Tuning an antibody against indole-3-glycerol phosphate synthase

The target is indole-3-glycerol phosphate synthase (trpC) from Aeropyrum pernix.

Target sequence: MRDSFLQKAIASAKDRTSLLEEIAGNCSPKPGRPSLSSSIREWVYRVGGAVIAEYKRCSPSAGAISTLDPVSYVQATRDASAAYSVLTEPNWFCGSIELIPYFARYKPVLAKDFIVSETQIRIAACMGASAALLIMEALTPRELQELAAAASRYGVEVLVETPDASHAVEASRLAPGSIIGVNSRDLKTLRVDYEAMLREVSKAREQLPGEVILVAESGIDSPDKALKAFKAGAQAILVGTAFMKNPQLREKILAELLQIP

Starting antibody Fv, with its heavy chain (HC) and light chain (LC) each numbered sequentially: VH: EVQLVQSGAEVKKPGESLKISCKGSGYTFTSYWIEWVRQMPGKGLEWMGEIDPSDSYTKYEKNFKGQVTISADKSISTAYLQWSSLKASDTAMYYCARGTYWDLSPKYAFDIWGQGTLVTVSS VL: EIVLTQSPGTLSLSPGERATLSCRSSQSLVHDDSNTYLHWYQQKPGQAPRLLIYKVSNRDSGIPDRFSGSGSGTDFTLTISRLEPEDFAVYYCMQSTHYPLTFGGGTKVEIK

Here is the predicted structure of the unmutated complex.
């Protein structure tokens, strides 16, 4: 079977694990890491929604997105952000585990990578990450369960990224207590499809217990789109490229949230 | 416009080394694989292997593995096909082509082809 | 390794006639993602191949609608509804569902 990008990224992550062990050795998770879920719930209580700001210098499709350094990005975004999503994948996203501390001193950090081993989770926590991304499409059900259990042992929360509502429900069952992300794509156009994401978030909200945190991950580049995602049932939105290019967008989103009755 | 431009024809003797090039332009070079295809005189098309220029990840057809080296220099949007010791049986036309498209439903077809590099190996 | 068997080897026709080219695969070309990565290329003498049809039935940009592809699983067809003078060439099928990628042996479409 010919390799997809996802299969290549998984293979790369497995190769990187040996190097991660050499660099970090037997490090222990940093104490006092704040809770991603608690921060999201606090923002939802205060203003009706939470923003996860993503630091992403590159992507496979776009190449270089921004040269904005982590300190400048944090300065521009932290007051209106519940958490950071930090890319740690070096080959296609220009990320590094060494980026985590720049963000973790201010907010909970989601380590965003192709996570295939508990070593990756432990090392992210050593650097100060509060949560780790698990991509449902990259893992068997057994692997998802095992990695979620390992994350719990290291005191690391999990965000499970899923393509639609049926997978979101399954992910919540396989990894109880995890945060659930929805990232949808129009199969005909092959683009990230904001309208499909909204529909799948709404369906997932109806089927999941209210205490399950839903995160909308697709195509949010305006305050209007952010508000619609929250109305569809997301407690948080994850915004990457738009914030890398226009950091003031987050303040505009906050201003709109404060106007919600 | 999107194009792949290959280096010029080569006439070599058995045992000599050779490195031919394929330069991409008009698109984001690291977002697509580069494929290498051999066509022996009067024969059909044979897939030799491929490279992801973003990280130099390669795949080879089994009979070409160890016989050629596929590489890329993403800083100049160029892929290479290289022999350390040519054989007369290496006489062929060599094409590069653009393959996989990242983050979209890929065609996995070869949608853009270089013009070809004729390699002649004779004593 | 997937063997693609093209038939006929040579197809001798006049302009205006319908051409039907066959490609048969030794195994199913349906990928785990439900797509079938079977493609058709045209190669004229002295030229590089040109993509005509990708994923069984999708015409590439700029390919005339007289070219159509069909089939499923292991049996595939390229149809040229009315041959034009520029269509006399060699046609190859290729599969990219499985490693190694493989081409068929080609069908030469020539003027009668």
């Amino acid at each position: 079977m010919r390799d997809s990008f996802l299969q290549k990224a998984i293979a790369s992550a497995k190769d990187r694990t040996s190097l991660l062990e050499e660099i970090a050795g037997n490090c222990s998770p940093k104490p006092g890491r704040p809770s991603l879920s608690s921060s999201i719930r606090e923002w939802v209580y205060r203003v009706g929604g939470a923003v996860i700001a993503e630091y992403k210098r590159c992507s496979p499709s776009a190449g270089a997105i921004s040269t904005l350094d982590p300190v400048s990005y944090v300065q521009a975004t932290r007051d209106a952000s519940a958490a950071y999503s930090v890319l740690t994948e070096p080959n296609w996203f220009c990320g590094s585990i060494e980026l985590i501390p720049y963000f973790a001193r201010y907010k909970p950090v989601l380590a965003k990578d192709f996570i295939v081993s508990e070593t990756q989770i432990r090392i992210a926590a050593c650097m100060g990450a509060s949560a780790a991304l698990l991509i449902m499409e990259a893992l068997t059900p057994r692997e998802l369960q095992e990695l979620a259990a390992a994350a719990s042992r290291y005191g690391v929360e999990v965000l499970v990224e899923t393509p639609d509502a049926s997978h979101a429900v399954e992910a919540s069952r396989l990894a109880p207590g995890s945060i659930i992300g929805v990232n949808s794509r129009d199969l005909k156009t092959l683009r990230v499809d904001y309208e499909a994401m909204l529909r799948e978030v709404s369906k997932a909200r109806e089927q999941l217990p209210g205490e399950v945190i839903l995160v909308a991950e697709s195509g949010i580049d305006s305050p209007d789109k952010a508000l619609k995602a929250f109305k569809a049932g997301a407690q948080a939105i994850l915004v990457g490229t738009a914030f890398m290019k226009n950091p003031q967008l987050r303040e505009k989103i906050l201003a709109e949230l404060l106007q919600i009755p | 416009e999107v194009q792949l431009v290959q280096s010029g024809a080569e006439v070599k003797k058995p045992g000599e080394s050779l490195k031919i090039s394929c330069k991409g332009s008009g698109y984001t070079f690291t977002s697509y694989w580069i494929e290498w295809v051999r066509q022996m005189p009067g024969k059909g098309l044979e897939w030799m292997g491929e490279i992801d220029p973003s990280d130099s990840y390669t795949k080879y057809e089994k009979n070409f593995k160890g016989q050629v080296t596929i590489s890329a220099d993403k800083s100049i949007s160029t892929a290479y096909l290289q022999w350390s010791s040519l054989k007369a049986s290496d006489t062929a036309m060599y094409y590069c082509a653009r393959g996989t498209y990242w983050d979209l439903s890929p065609k996995y077809a070869f949608d853009i082809w270089g013009q070809g590099t004729l390699v002649t190996v004779s004593s | 390794e997937i063997v693609l068997t093209q038939s006929p080897g040579t197809l001798s026709l006049s302009p205006g006639e319908r051409a039907t080219l066959s490609c048969r695969s030794s195994q199913s070309l349906v990928h785990d993602d439900s797509n079938t990565y079977l493609h058709w290329y045209q190669q004229k003498p002295g030229q590089a191949p040109r993509l005509l049809i990708y994923k069984v039935s999708n015409r590439d940009s700029g390919i005339p609608d007289r070219f159509s592809g069909s089939g499923s699983g292991t049996d595939f067809t390229l149809t040229i509804s009315r041959l034009e003078p520029e269509d006399f060439a060699v046609y190859y099928c290729m599969q990219s569902t499985h490693y190694p990628l493989t081409f068929g042996g080609g069908t030469k479409v020539e003027i009668k």

All structures and binding effects here are computed, and it would take experiments to confirm them.

Round 1 changes T to S at position 28 and Y to E at position 101 of the HC, plus S to E at position 28 and S to G at position 96 of the LC. The starting antibody cannot be placed reliably on the target, so the old residues have no contacts to describe. The predicted grip neither tightens nor loosens. The variant is just as hard to place, but it carries forward as the parent sequence, the baseline for further mutations.

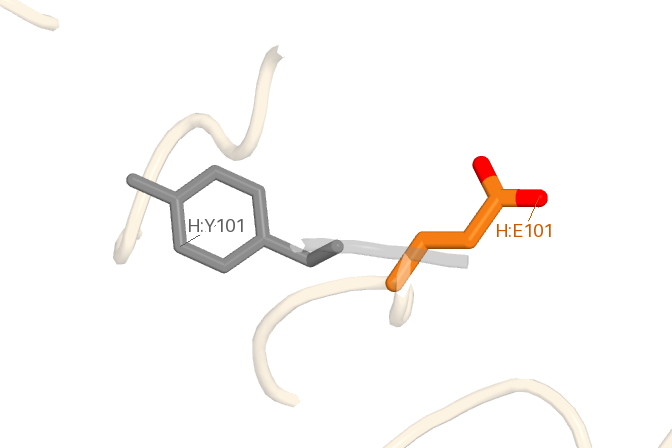
Y to E at HC position 101, with the old side chain gray and the new one orange; target residues, otherwise blue, are too distant to appear. The close-ups each come from a single predicted structure, whose polar contacts are dashed; the text follows the consensus of the predictions, so the two can differ.

Round 2 changes S to E at LC position 34, in CDR-L1, where the serine has no defined partner. With this mutation, predicted affinity is greatly improved. The antibody now settles into a pose in which LC E34 rests against target I65 and S66, hydrogen bonds to the side chain and backbone of S66, and forms a salt bridge with target K245. Glutamate probably supplies reach and charge that serine lacks. This becomes the parent sequence.

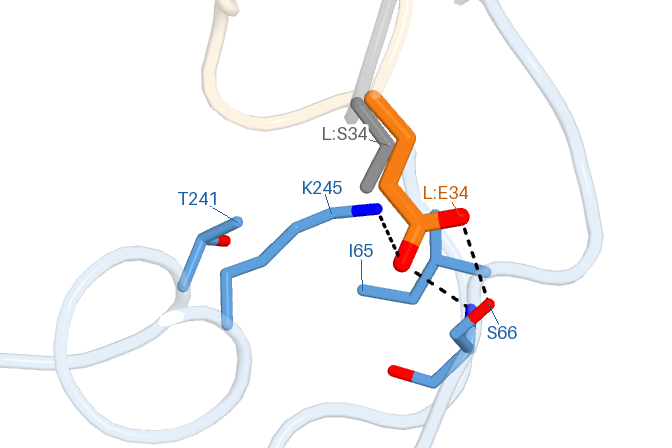
S to E at LC position 34, with target I65, S66, T241 and K245.

Round 3 changes E to Y at HC position 101, E to S at LC position 28 and H to E at LC position 98. In the parent, HC E101 has no lasting contact, LC E28 grazes target D221, and LC H98 lies against target V192. The result is a large loss of predicted affinity, and the mutations are dropped. No reliable pose remains. A carboxylate beside a hydrophobic valine could be costly, though the blame cannot be assigned to one mutation.

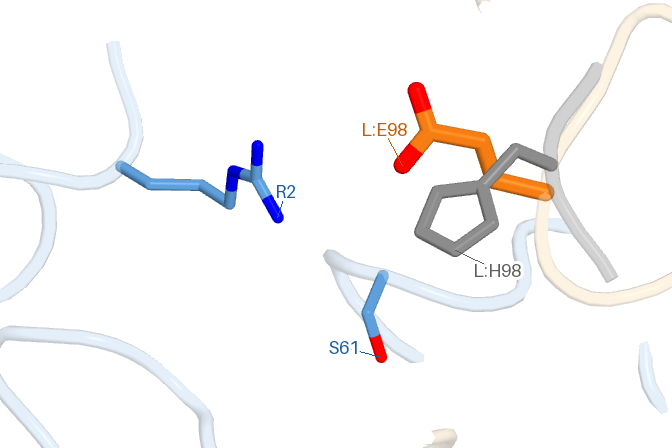
H to E at LC position 98, with the old binder overlaid on the new pose and target R2 and S61 drawn.

Round 4 changes E to Y at HC position 101, E to G at LC position 34 and D to F at LC position 60. Of the old residues, only LC E34 engages the target, at I65, S66 and K245. Modelled binding is about on par with the parent sequence, which stays. LC G34 only brushes target A62 and K245, and LC F60 finds no partner. However, HC Y101 hydrogen bonds to target R2, and HC W102 settles against target F5 and L190. These gains may offset the missing glutamate.

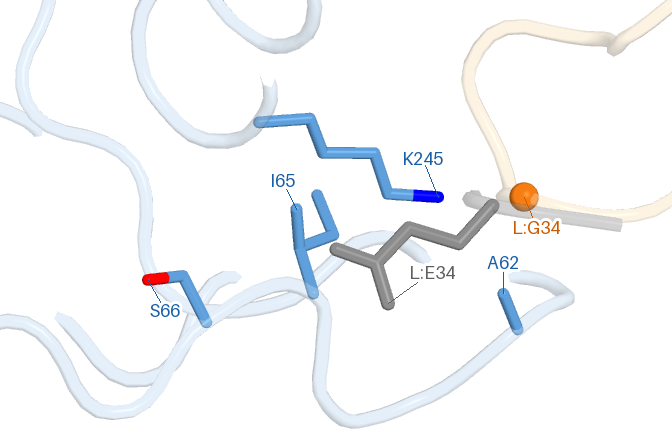
E to G at LC position 34, with target A62, I65, S66 and K245.

Round 5 changes only E to Y at HC position 101, in CDR-H3, where the glutamate has no regular partner. By the prediction, this probably weakens binding, and it is not kept. The tyrosine skims target R2, K188 and T189. Some neighboring contacts appear, but salt bridges vanish between HC E35 and target R191 and between LC D32 and target K56. Any cost may therefore come from a shift across the interface.

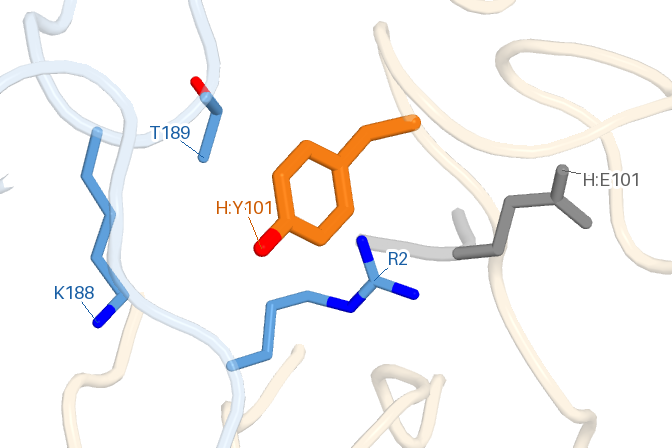
E to Y at HC position 101, with the old binder overlaid on the new pose and target R2, K188 and T189 drawn.

Round 6 changes S to D at HC position 54, in CDR-H2, and T to Y at LC position 97, in CDR-L3. The serine makes no stable contact, while the threonine shares a backbone hydrogen bond with target V192. Owing to this pair, the modelled complex strengthens, and both join the parent sequence. LC Y97 keeps that bond, lies against target R191 and V192, and hydrogen bonds to target R185 and the L190 backbone. HC D54 only grazes target M1 and R2. The tyrosine's ring and hydroxyl appear to suit this patch, but neither mutation is tested alone.

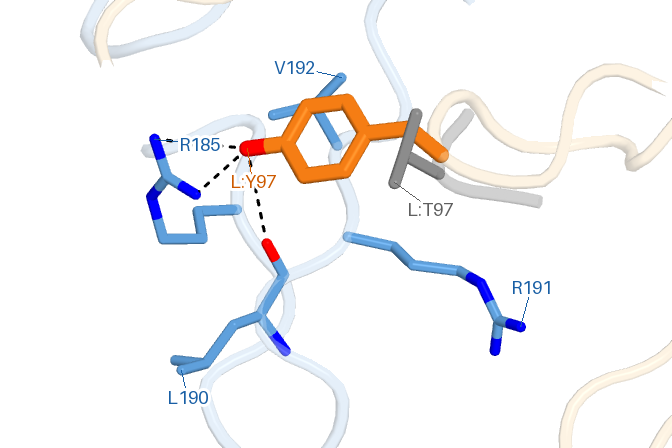
T to Y at LC position 97, with target R185, L190, R191 and V192.

Round 7 changes H to F at LC position 31 and E to G at LC position 34. The histidine lightly touches target R185 and A242, and the glutamate holds target I65, S66 and K245. The predicted grip loosens, so the parent sequence stands. LC F31 brushes target T241, LC G34 offers only a backbone hydrogen bond to target K245, and nearby LC D32 trades its salt bridge with target K56 for one with R185. Losing polar side chains may unsettle this loop.

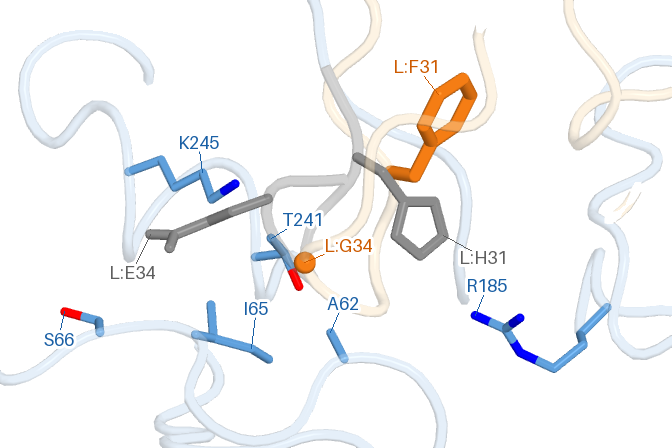
E to G at LC position 34 and H to F at LC position 31, with target A62, I65, S66, R185, T241 and K245.

Round 8 changes W to Y at HC position 102, where the tryptophan leans on target R2, S4 and K188. With tyrosine introduced, predicted affinity is roughly conserved, and the parent sequence is retained. The smaller ring keeps only target R2, suggesting that the full bulk of tryptophan is not essential here.

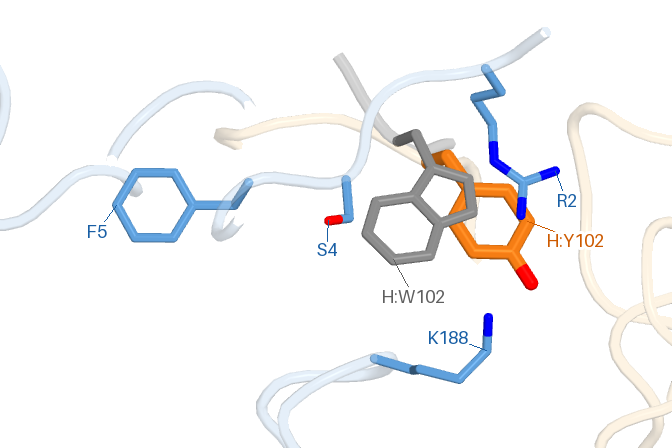
W to Y at HC position 102, with target R2, S4, F5 and K188.

Round 9 changes E to Y at HC position 101 and K to E at HC position 107. Neither old residue consistently meets the target. The variant shows a slight loss of predicted affinity and is set aside. The new residues make no lasting contact either, so the effect is presumably indirect. Among other shifts, HC D52 loses its salt bridge to target K188 while HC D54 gains one to target R2.

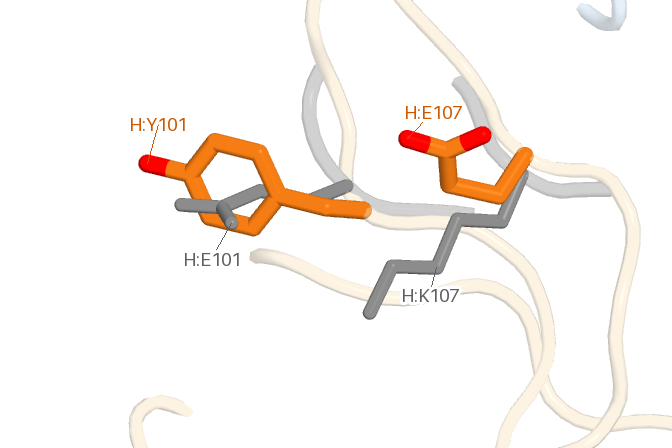
E to Y at HC position 101 and K to E at HC position 107, with no target residue near enough to draw.

Round 10 changes L to S at HC position 104, in CDR-H3, and E to S at LC position 28, in CDR-L1. Both old side chains lack a steady partner. This binder is predicted to be tighter and becomes the parent sequence. HC S104 just reaches target R2, and LC S28 remains unengaged. LC D32 now rests on target F243, while some other contacts disappear. The contacts do not explain the improvement.

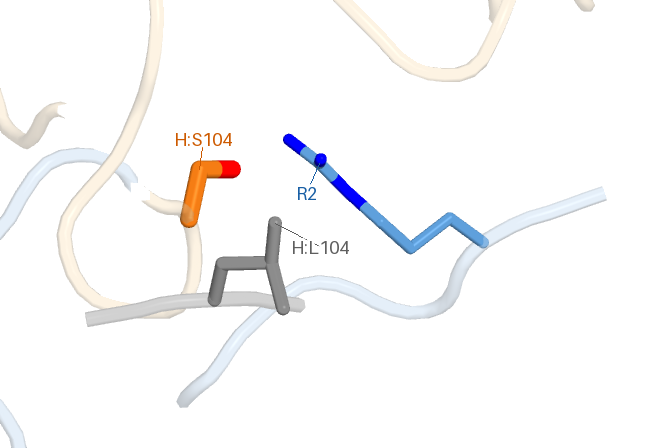
L to S at HC position 104, with target R2.

Round 11 changes E to Y at HC position 101 and E to G at LC position 34. In this parent, HC E101 has a salt bridge to target R2, while LC E34 engages target S66 and K245. The pair greatly weakens predicted binding and is discarded. HC Y101 moves against target T189 and R191, LC G34 merely skims target A62 and K245, and LC D32 loses target K56 and F243. Both mutations were tolerated alongside a third in round 4. They may cost more now because both glutamates are in salt bridges.

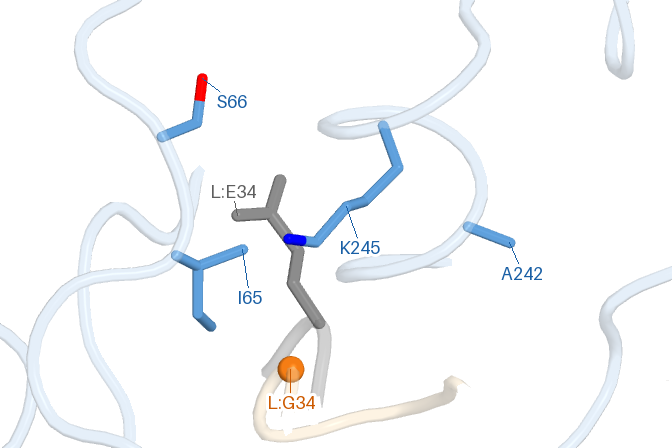
E to G at LC position 34, with target I65, S66, A242 and K245.

Round 12 changes S to D at HC position 31 and H to F at LC position 31. The serine's backbone hydrogen bonds to target R2, and the histidine grazes target S61, R185 and F243. With these mutations the modelled complex holds about as before, and the parent sequence stays. HC D31 preserves the backbone bond, while LC F31 brushes target T241. LC D32 leaves target K56 and F243 for T241, possibly an even trade.

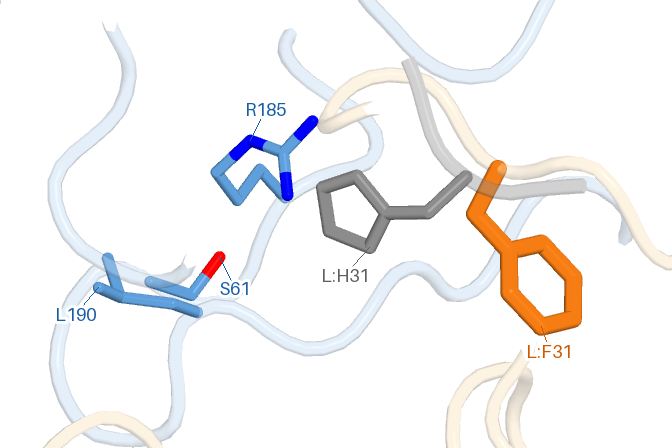
H to F at LC position 31, with target S61, R185 and L190.

Round 13 changes H to F at LC position 31 alone, replacing the same light contacts with target S61, R185 and F243. The predicted grip loosens, and histidine is kept. The phenylalanine hardly reaches target T241 and K245, while LC D32 and LC E34 lose their packing against target F243 and S66, respectively. Histidine may help position these acidic neighbors. The comparison also suggests that HC D31 compensates in round 12, perhaps through its charge near target R2.

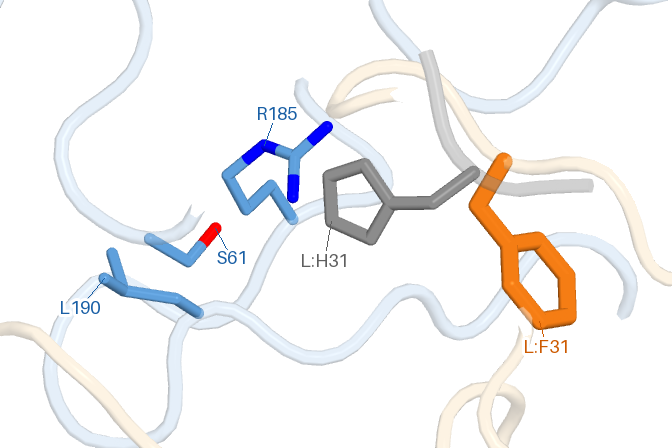
H to F at LC position 31, shown beside target S61, R185 and L190.

Round 14 changes E to S at LC position 34, where the glutamate meets target S66 and pairs with K245. With serine restored, predicted affinity is severely compromised, so the parent sequence stands. LC S34 hydrogen bonds to target K245, but the salt bridge and the S66 contacts are gone, and LC D32 loses target K56 and F243. Together with round 2, this suggests that the long, charged side chain anchors the loop.

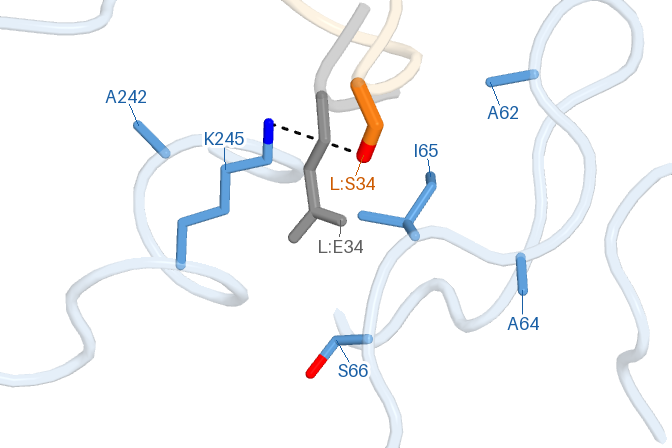
E to S at LC position 34, with target A62, A64, I65, S66, A242 and K245.

Round 15 changes E to Y at HC position 101 and K to E at HC position 107. The glutamate pairs with target R2, and the lysine lightly touches target S61. Predicted affinity is near parity, and the parent sequence is unchanged. HC Y101 lies against target R2, and HC E107 still grazes target S61. A ring against arginine may substitute for the salt bridge, or the new glutamate may restore the loop's negative charge.

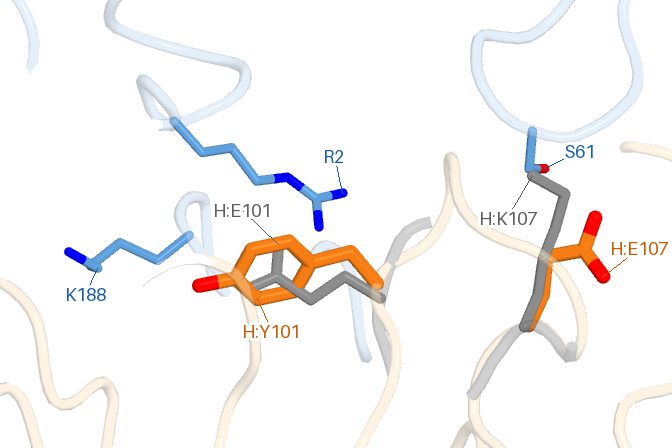
E to Y at HC position 101 and K to E at HC position 107, with target R2, S61 and K188.

The best design overall comes from round 10, with a confidently modelled interface and far better predicted binding than the start. Its new residues are HC S28, D54, E101 and S104, and LC E34, G96 and Y97.

Final sequence: VH: EVQLVQSGAEVKKPGESLKISCKGSGYSFTSYWIEWVRQMPGKGLEWMGEIDPDDSYTKYEKNFKGQVTISADKSISTAYLQWSSLKASDTAMYYCARGTEWDSSPKYAFDIWGQGTLVTVSS VL: EIVLTQSPGTLSLSPGERATLSCRSSQSLVHDDENTYLHWYQQKPGQAPRLLIYKVSNRDSGIPDRFSGSGSGTDFTLTISRLEPEDFAVYYCMQGYHYPLTFGGGTKVEIK

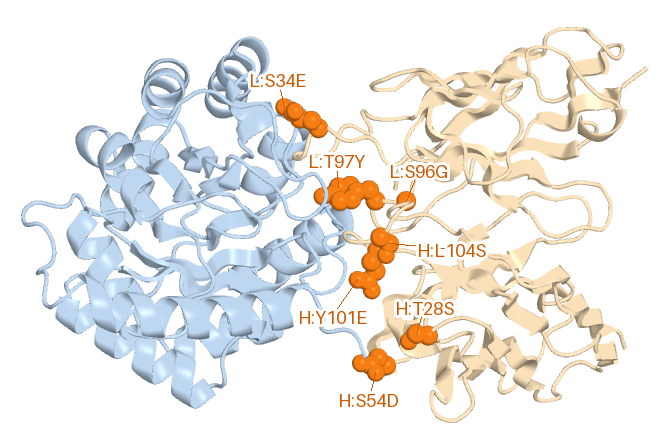
The final complex, with the target pale blue, the binder pale orange and side chains that differ from the start as orange spheres.

The predictions favor acidic side chains facing this target's lysines and arginines. The clearest case is glutamate at LC position 34, reaching target K245 and S66. In the final model, LC D32 also pairs with target K56 and R185, HC E50 with target R191, HC D52 and D55 with target K188, and HC E101 and D103 with target R2. Of these additional positions, only HC 101 is varied, and its tolerance for tyrosine depends on the surrounding sequence.

The models also favor aromatic residues along the target loop from R185 to D193. LC Y97 and Y99 and HC Y57 and Y108 combine packing with hydrogen bonds there, while HC W33 and W102 add broad rings. Tyrosine serves about as well at HC position 102 in the one setting tested.

The predictions argue against serine at LC position 34, and against glycine there or phenylalanine at LC position 31 unless other mutations compensate. Glutamate at LC position 98, beside target V192, is also suspect: negative charge seems most useful where a positive partner is within reach.